# Fitting a nanobody to a helical face of cytochrome c

A helical surface that mixes charged and nonpolar side chains poses a double problem: a binder must cover the nonpolar atoms without stripping water from charges it cannot pair. The target here, a cytochrome c from Campylobacterota, presented such a surface, with lysines and glutamates set among valine, methionine, isoleucine and histidine. All structures and binding effects described here were computed rather than measured, and may be mistaken.

Target sequence: MKKVIVGLFTLGALALTVHAYDKVERKHDMQMMESAMAQIQKGILSNNDKMALQGAANLKEISNKIEIPQNKAEMDYKPKYAKKIAKDIIKQIDKIEDKIEDGKLHSATASYAEILNKCISCHTKIRAWNY

Starting nanobody: EVQLQASGGGLVQPGGSLRLSCAASGIIFSDYSMSWYRQAPGKQREVVATIIVNGLAIYQDSVEGRFTISRDMAKNTVYLQMNSLKPEDTAVYFCNAKNVFVLSLRYWGQGTQVTVSS

Computed backbone of the complex, before any changes:
Amino acid sequence: MKKVIVGLFTLGALALTVHAYDKVERKHDMQMMESAMAQIQKGILSNNDKMALQGAANLKEISNKIEIPQNKAEMDYKPKYAKKIAKDIIKQIDKIEDKIEDGKLHSATASYAEILNKCISCHTKIRAWNY
Amino acid sequence: EVQLQASGGGLVQPGGSLRLSCAASGIIFSDYSMSWYRQAPGKQREVVATIIVNGLAIYQDSVEGRFTISRDMAKNTVYLQMNSLKPEDTAVYFCNAKNVFVLSLRYWGQGTQVTVSS
């Protein structure tokens, strides 16, 4: 367990957060959100609380990283709208976690579906998808 | 114990090439996104390239077309081939590993210096 503490010091360097949230990080985070959603779904479908909770925790961490760009050239995704969607997603993740804590994993499906709806709403508004 | 050992930096003339290596131990590459970051003196650390678990590579605009990230799963090593180097590429380069299933599992290597100067 001492090795985990050393890893936390490495994470402390990341906590300095002196670099801007750029395109590479945004693209990577979108891939990780997709993976987290798949993890939640697999947890629910497999009656696996730990997997669903891990996916929920991953999705919440990434949703909290949604930031207004430091570079005005990236104004095309409407940062106020994106921040609202991220907050709405976090509220639904909290509901998933509450259902799992109450021993009601399968009752989390409505909140999962709402998260997917929020993902699509953001994509259609910011990326001009016609659906 | 997780260790990331970056190497391959050096002094090179503009237009030259370098290949950075990051040997990883204590992790399974199929569970980690591997990235190269760089930090020039007085500037913010920035991500240069990322290769995710399915092999997709994502590049910063300023290096796309000149830099290539790749990995060798058998050697547990990630590479950054840097071609057409410019003075603005001068920085300390760091490799980074992020677990795709447990996001709190993240590791940094020590940096390797790249200097592009005539």

Residues are numbered sequentially along each chain, not by an antibody scheme. Every edit was made in the nanobody, and each variant was compared with the reference, the best design up to that point.

## I52Y

Ile52, in CDR2, lay against target Gln31. Given I52Y, the model expected diminished binding. No reliable pose emerged, so any explanation is tentative, but the longer, rigid ring may not have fitted where isoleucine did.

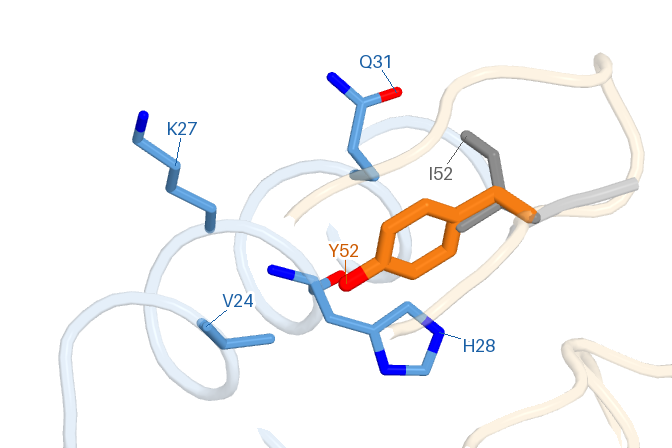
I52Y laid onto the reference pose near target Val24, Lys27, His28 and Gln31, with the old side chain gray, the new one orange and the target's residues blue. Dashes in these pictures mark polar contacts in a single prediction; some don't hold up in repeat predictions, and the text doesn't count them.

## I58T/Y107F

Ile58, in CDR2, rested on target Val24, Lys27 and His28, while Tyr107, in CDR3, had no lasting contact. For I58T/Y107F, the model expected binding to fall. The complex could not be placed with confidence. A smaller, more polar residue at 58 plausibly covered less of the helix, although neither edit was tested alone.

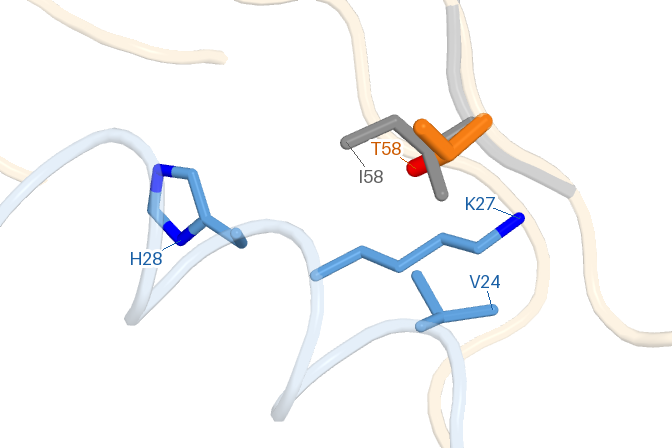
I58T laid onto the reference pose beside target Val24, Lys27 and His28.

## L103R

Leu103, in CDR3, nestled against target Asn58, Glu61 and Ile62. L103R was evaluated for its effect on binding, and the prediction was unfavorable. No dependable pose was found. Despite the nearby glutamate, a charged group probably suited this partly nonpolar patch poorly.

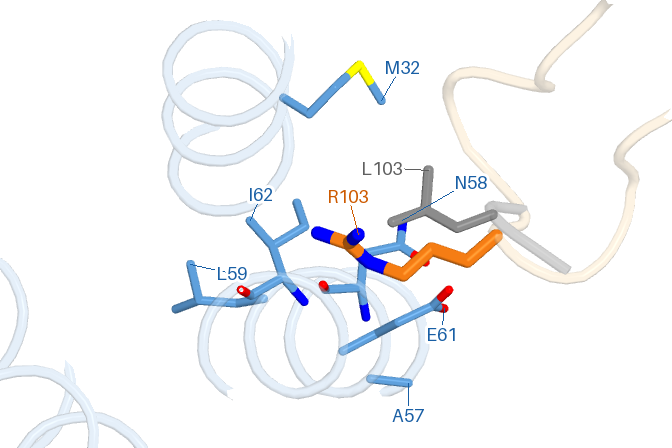
L103R laid onto the reference pose among target Met32, Ala57, Asn58, Leu59, Glu61 and Ile62.

## Y107M

Tyr107 had no persistent partner on the target. According to the model, Y107M likely had little effect on binding. The pose shifted, but methionine found no steady contact either, and the starting design remained the reference.

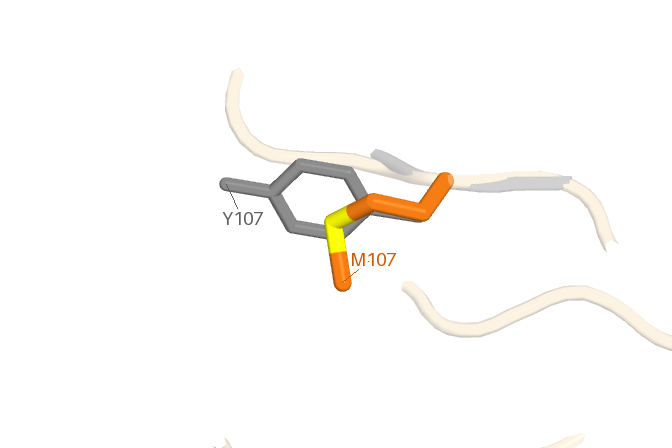
Y107M, with the old binder laid onto the new pose and no target residue close enough to draw.

## T50P

Thr50, in CDR2, touched target His28. Given T50P, the model expected greatly improved binding. Pro50 met both His28 and Val24 of the target. Framework residues Tyr37 and Arg45 gained contact with target His19, and Arg45 formed a backbone hydrogen bond with target Ala20, while binder Ser33 and Ile58 stopped packing against His28. The compact, nonpolar ring may have seated the helix better, though the gain could also reflect these wider rearrangements. T50P was carried forward.

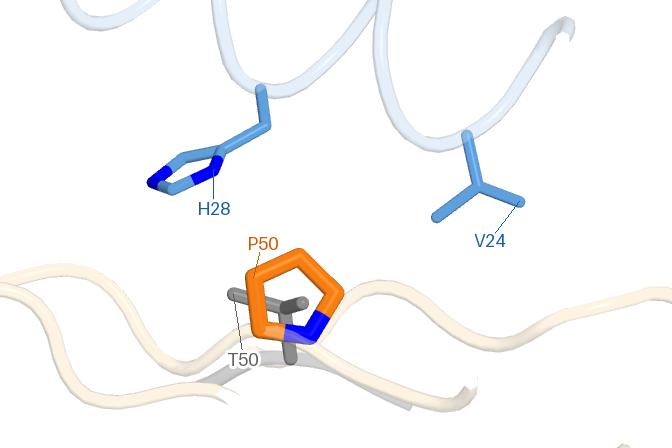
T50P beside target Val24 and His28.

## I58N

In the new reference, Ile58 contacted target Val24 and Lys27. For I58N, the model expected binding to fall sharply. The asparagine hydrogen-bonded to target Lys27 and Gln31 and still lay against Lys27, but abandoned Val24. An apparent repulsion between binder Glu46 and target Asp22 also disappeared. Exposed hydrogen bonds compete with water, and these probably could not repay the lost nonpolar contact.

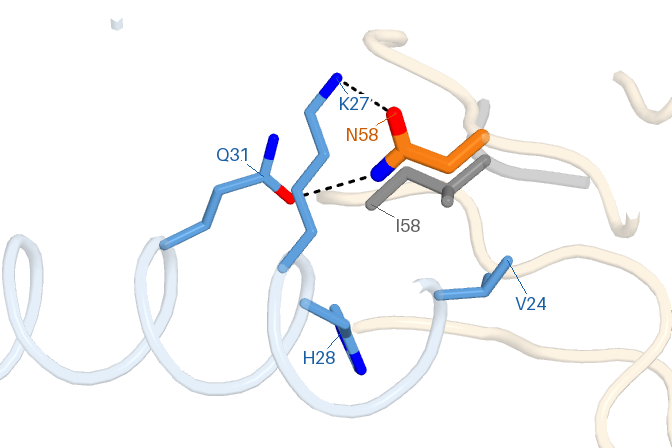
I58N among target Val24, Lys27, His28 and Gln31.

## Y59W

Tyr59, in CDR2, only grazed target Val24. Y59W was assessed, and its predicted effect on binding was unfavorable. Tryptophan made the same marginal contact, and binder Ile58 regained target His28. These contacts did not explain the decline.

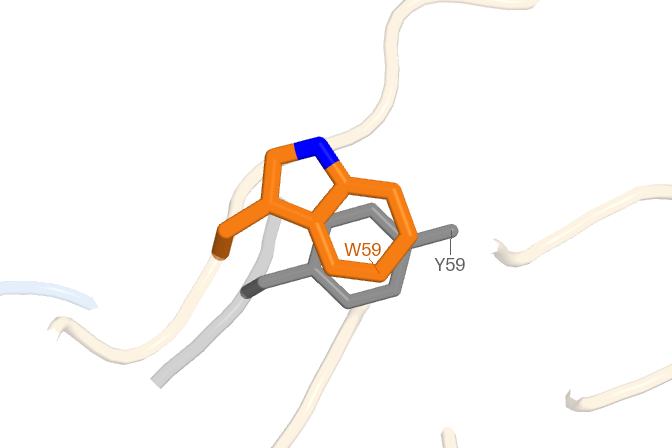
Y59W, with no target residue close enough to draw.

## V102Y

Val102, in CDR3, leaned on target Gln54. By the model's account, V102Y likely left binding about the same. Tyrosine kept that contact, while binder Gln44 lost target His19 and binder Leu103 lost its backbone hydrogen bond to target Asn58. The larger ring apparently offered no net advantage.

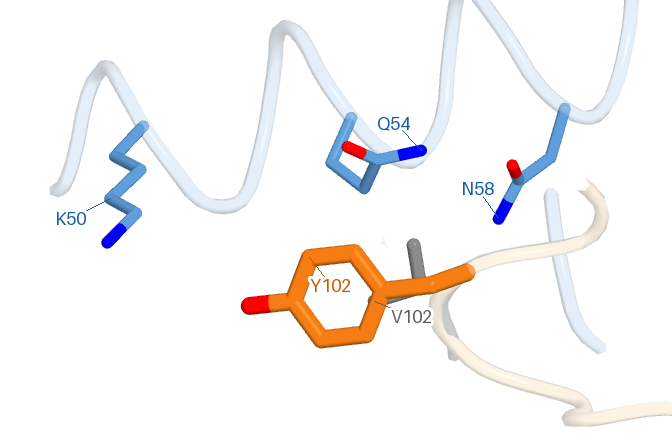
V102Y near target Lys50, Gln54 and Asn58.

## S104K

Ser104, in CDR3, just brushed target Glu61. Given S104K, the model expected essentially unaltered binding. Lysine remained peripheral and formed no salt bridge, although binder Leu56 picked up target Gln31. An opposite charge nearby was seemingly not enough.

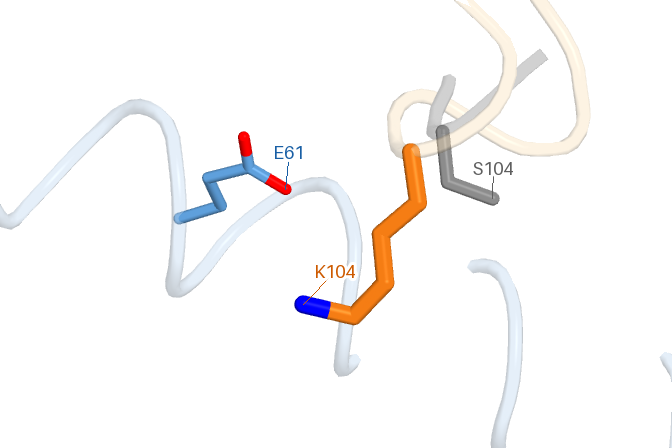
S104K near target Glu61.

## I58W

Ile58 still rested on target Val24 and Lys27. For I58W, the model expected binding to rise. The indole spanned target Val24, Lys27, His28 and Gln31 and hydrogen-bonded to the Val24 backbone, while binder Ile52 lost contact with His28. Unlike asparagine, tryptophan supplied a hydrogen bond while extending the nonpolar cover, which probably accounted for the difference. This variant became the reference.

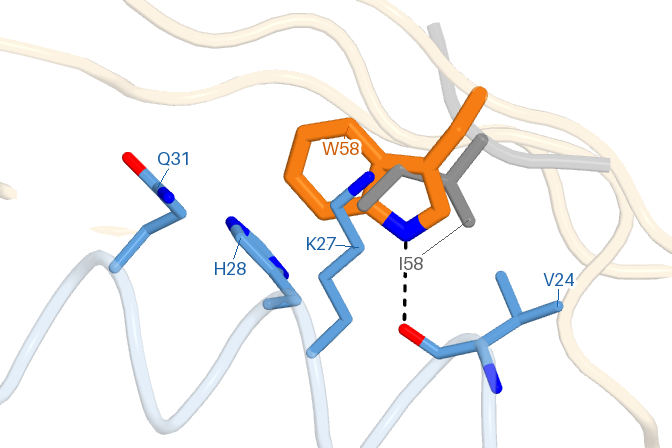
I58W against target Val24, Lys27, His28 and Gln31.

## S35H/K98Y

Ser35, in CDR1, scarcely reached target His28, and Lys98, in CDR3, sat near the like charge of target Lys65. S35H/K98Y was evaluated, and the predicted effect on binding was unfavorable. Both new rings pressed on target His28, with His35 also hydrogen-bonding to it. Binder Ser33 gained packing there as Pro50 lost it, and binder Leu103 traded target Glu61 for Met32. Crowding around His28 may have disturbed a good fit, but neither edit could be singled out.

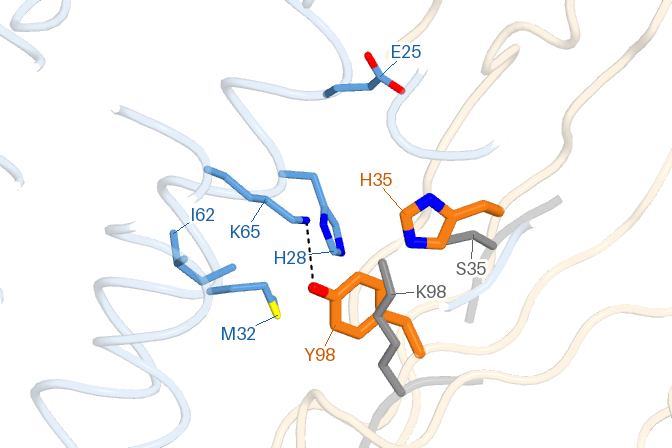
S35H/K98Y near target Glu25, His28, Met32, Ile62 and Lys65.

## S33H

Ser33, in CDR1, hydrogen-bonded to target His28. From the model's results, S33H likely diminished binding. Histidine gave up that bond and lay against target Met32, which gained binder Leu103 but lost binder Val100. The small hydroxyl seemed better suited to this spot than a ring.

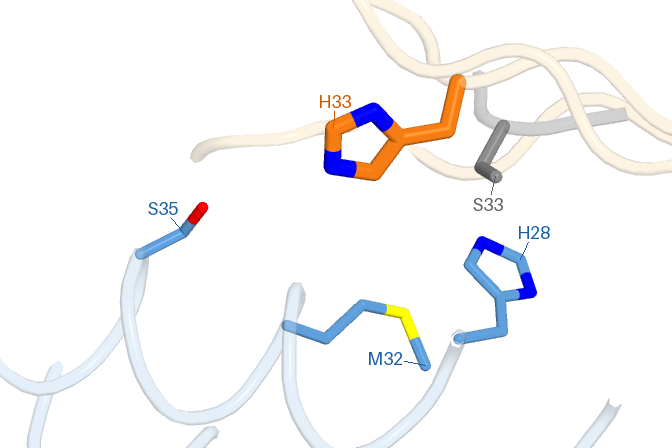
S33H near target His28, Met32 and Ser35.

## K98I

Lys98 remained close to target Lys65. Given K98I, the model expected roughly unaltered binding. Isoleucine made only glancing contact with target His28, and binder Leu103 again exchanged target Glu61 for Met32. The like-charge pairing had perhaps cost little, or its removal was offset.

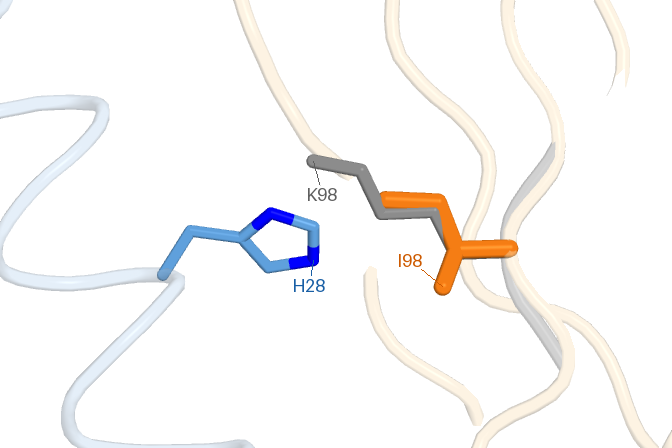
K98I near target His28, with the old binder laid onto the new pose.

## P50Y

Pro50 fitted against target Val24 and His28. For P50Y, the model expected binding to fall steeply. No trustworthy pose resulted. A space that had accepted threonine and favored proline was probably too small for tyrosine.

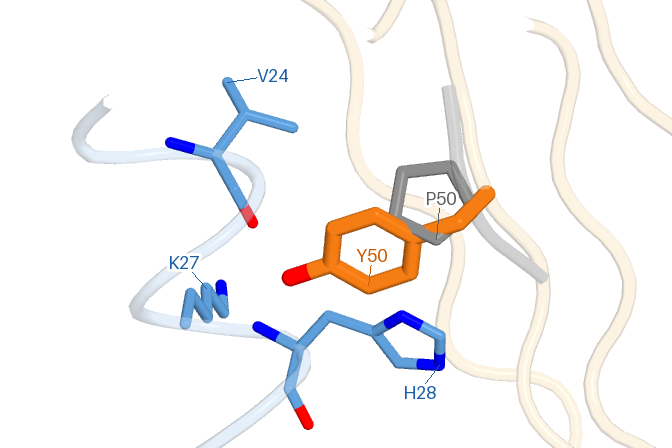
P50Y laid onto the reference pose near target Val24, Lys27 and His28.

## F101L/V102I

In CDR3, Phe101 made backbone hydrogen bonds to target Gln39 and Asn58, and Val102 touched target Gln54. F101L/V102I was assessed, and the prediction for binding was neutral. Those contacts all survived, although binder Gln44 and Arg45 lost contacts with target Val18 and His19. Bonding through the main chain would explain why position 101 could spare its ring.

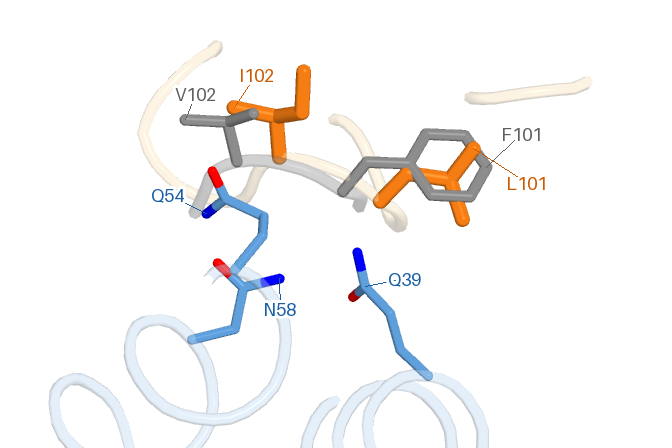
F101L/V102I near target Gln39, Gln54 and Asn58.

## V102N/L103F

Val102 touched target Gln54, while Leu103 lay against target Asn58, Glu61 and Ile62 and made a backbone hydrogen bond to Asn58. According to the model, V102N/L103F likely enhanced binding. Asn102 stayed on Gln54. Phe103 kept the hydrogen bond and packed against target Met32, Asn58 and Ile62, leaving Glu61. Binder Lys98 gained a salt bridge to that glutamate and contact with Met32, while binder Arg45 lost its hold on target Val18, His19 and Ala20. An aromatic ring linking nonpolar groups on both helices was a plausible cause, but the edits were not separated. Both were kept.

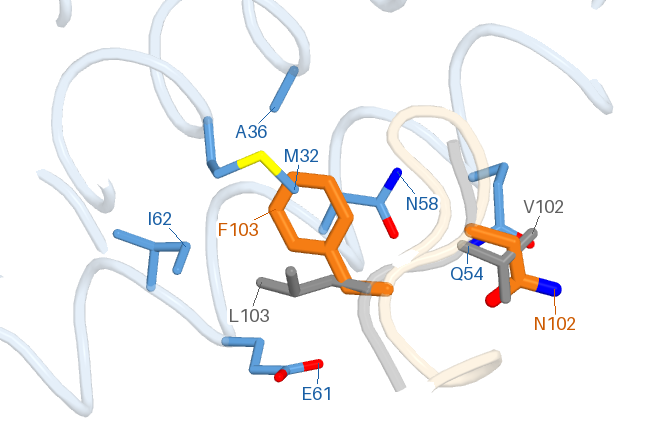
V102N/L103F among target Met32, Ala36, Gln54, Asn58, Glu61 and Ile62.

## The resulting design

The best design overall carried T50P/I58W/V102N/L103F. It was predicted to bind far better than the starting nanobody, with moderate confidence in the modelled interface.

Final nanobody: EVQLQASGGGLVQPGGSLRLSCAASGIIFSDYSMSWYRQAPGKQREVVAPIIVNGLAWYQDSVEGRFTISRDMAKNTVYLQMNSLKPEDTAVYFCNAKNVFNFSLRYWGQGTQVTVSS

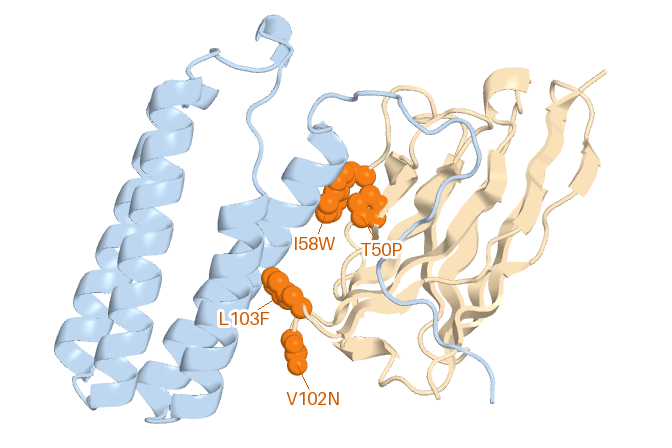
The whole final complex, with the target pale blue, the binder pale orange and the side chains that differ from the start shown as orange spheres.

## What the predictions favored

The interface centered on the target helix running from Val24 to Met32. Against it, the predictions favored compact proline at binder position 50, broad tryptophan at 58, isoleucine over tyrosine at 52, and a small hydrogen-bonding serine at 33. Toward target Met32 and Ile62, they favored a nonpolar residue at binder 103, with phenylalanine best when accompanied by Asn102.

Polar contacts completed the modelled fit: the binder backbone at 101 and 103 bonded to target Asn58, binder Asp61 paired with target Lys23, and binder Lys98 and Arg106 paired with target Glu61. Binder positions 102, 104 and 107 appeared tolerant of the single edits tried.

The predictions argued against small polar residues at binder 58, arginine at 103, tryptophan at 59, and added rings at 33, 50, 52, or 35 and 98 together, apart from the small ring of Pro50. They favored covering the target's nonpolar patches closely without crowding its His28.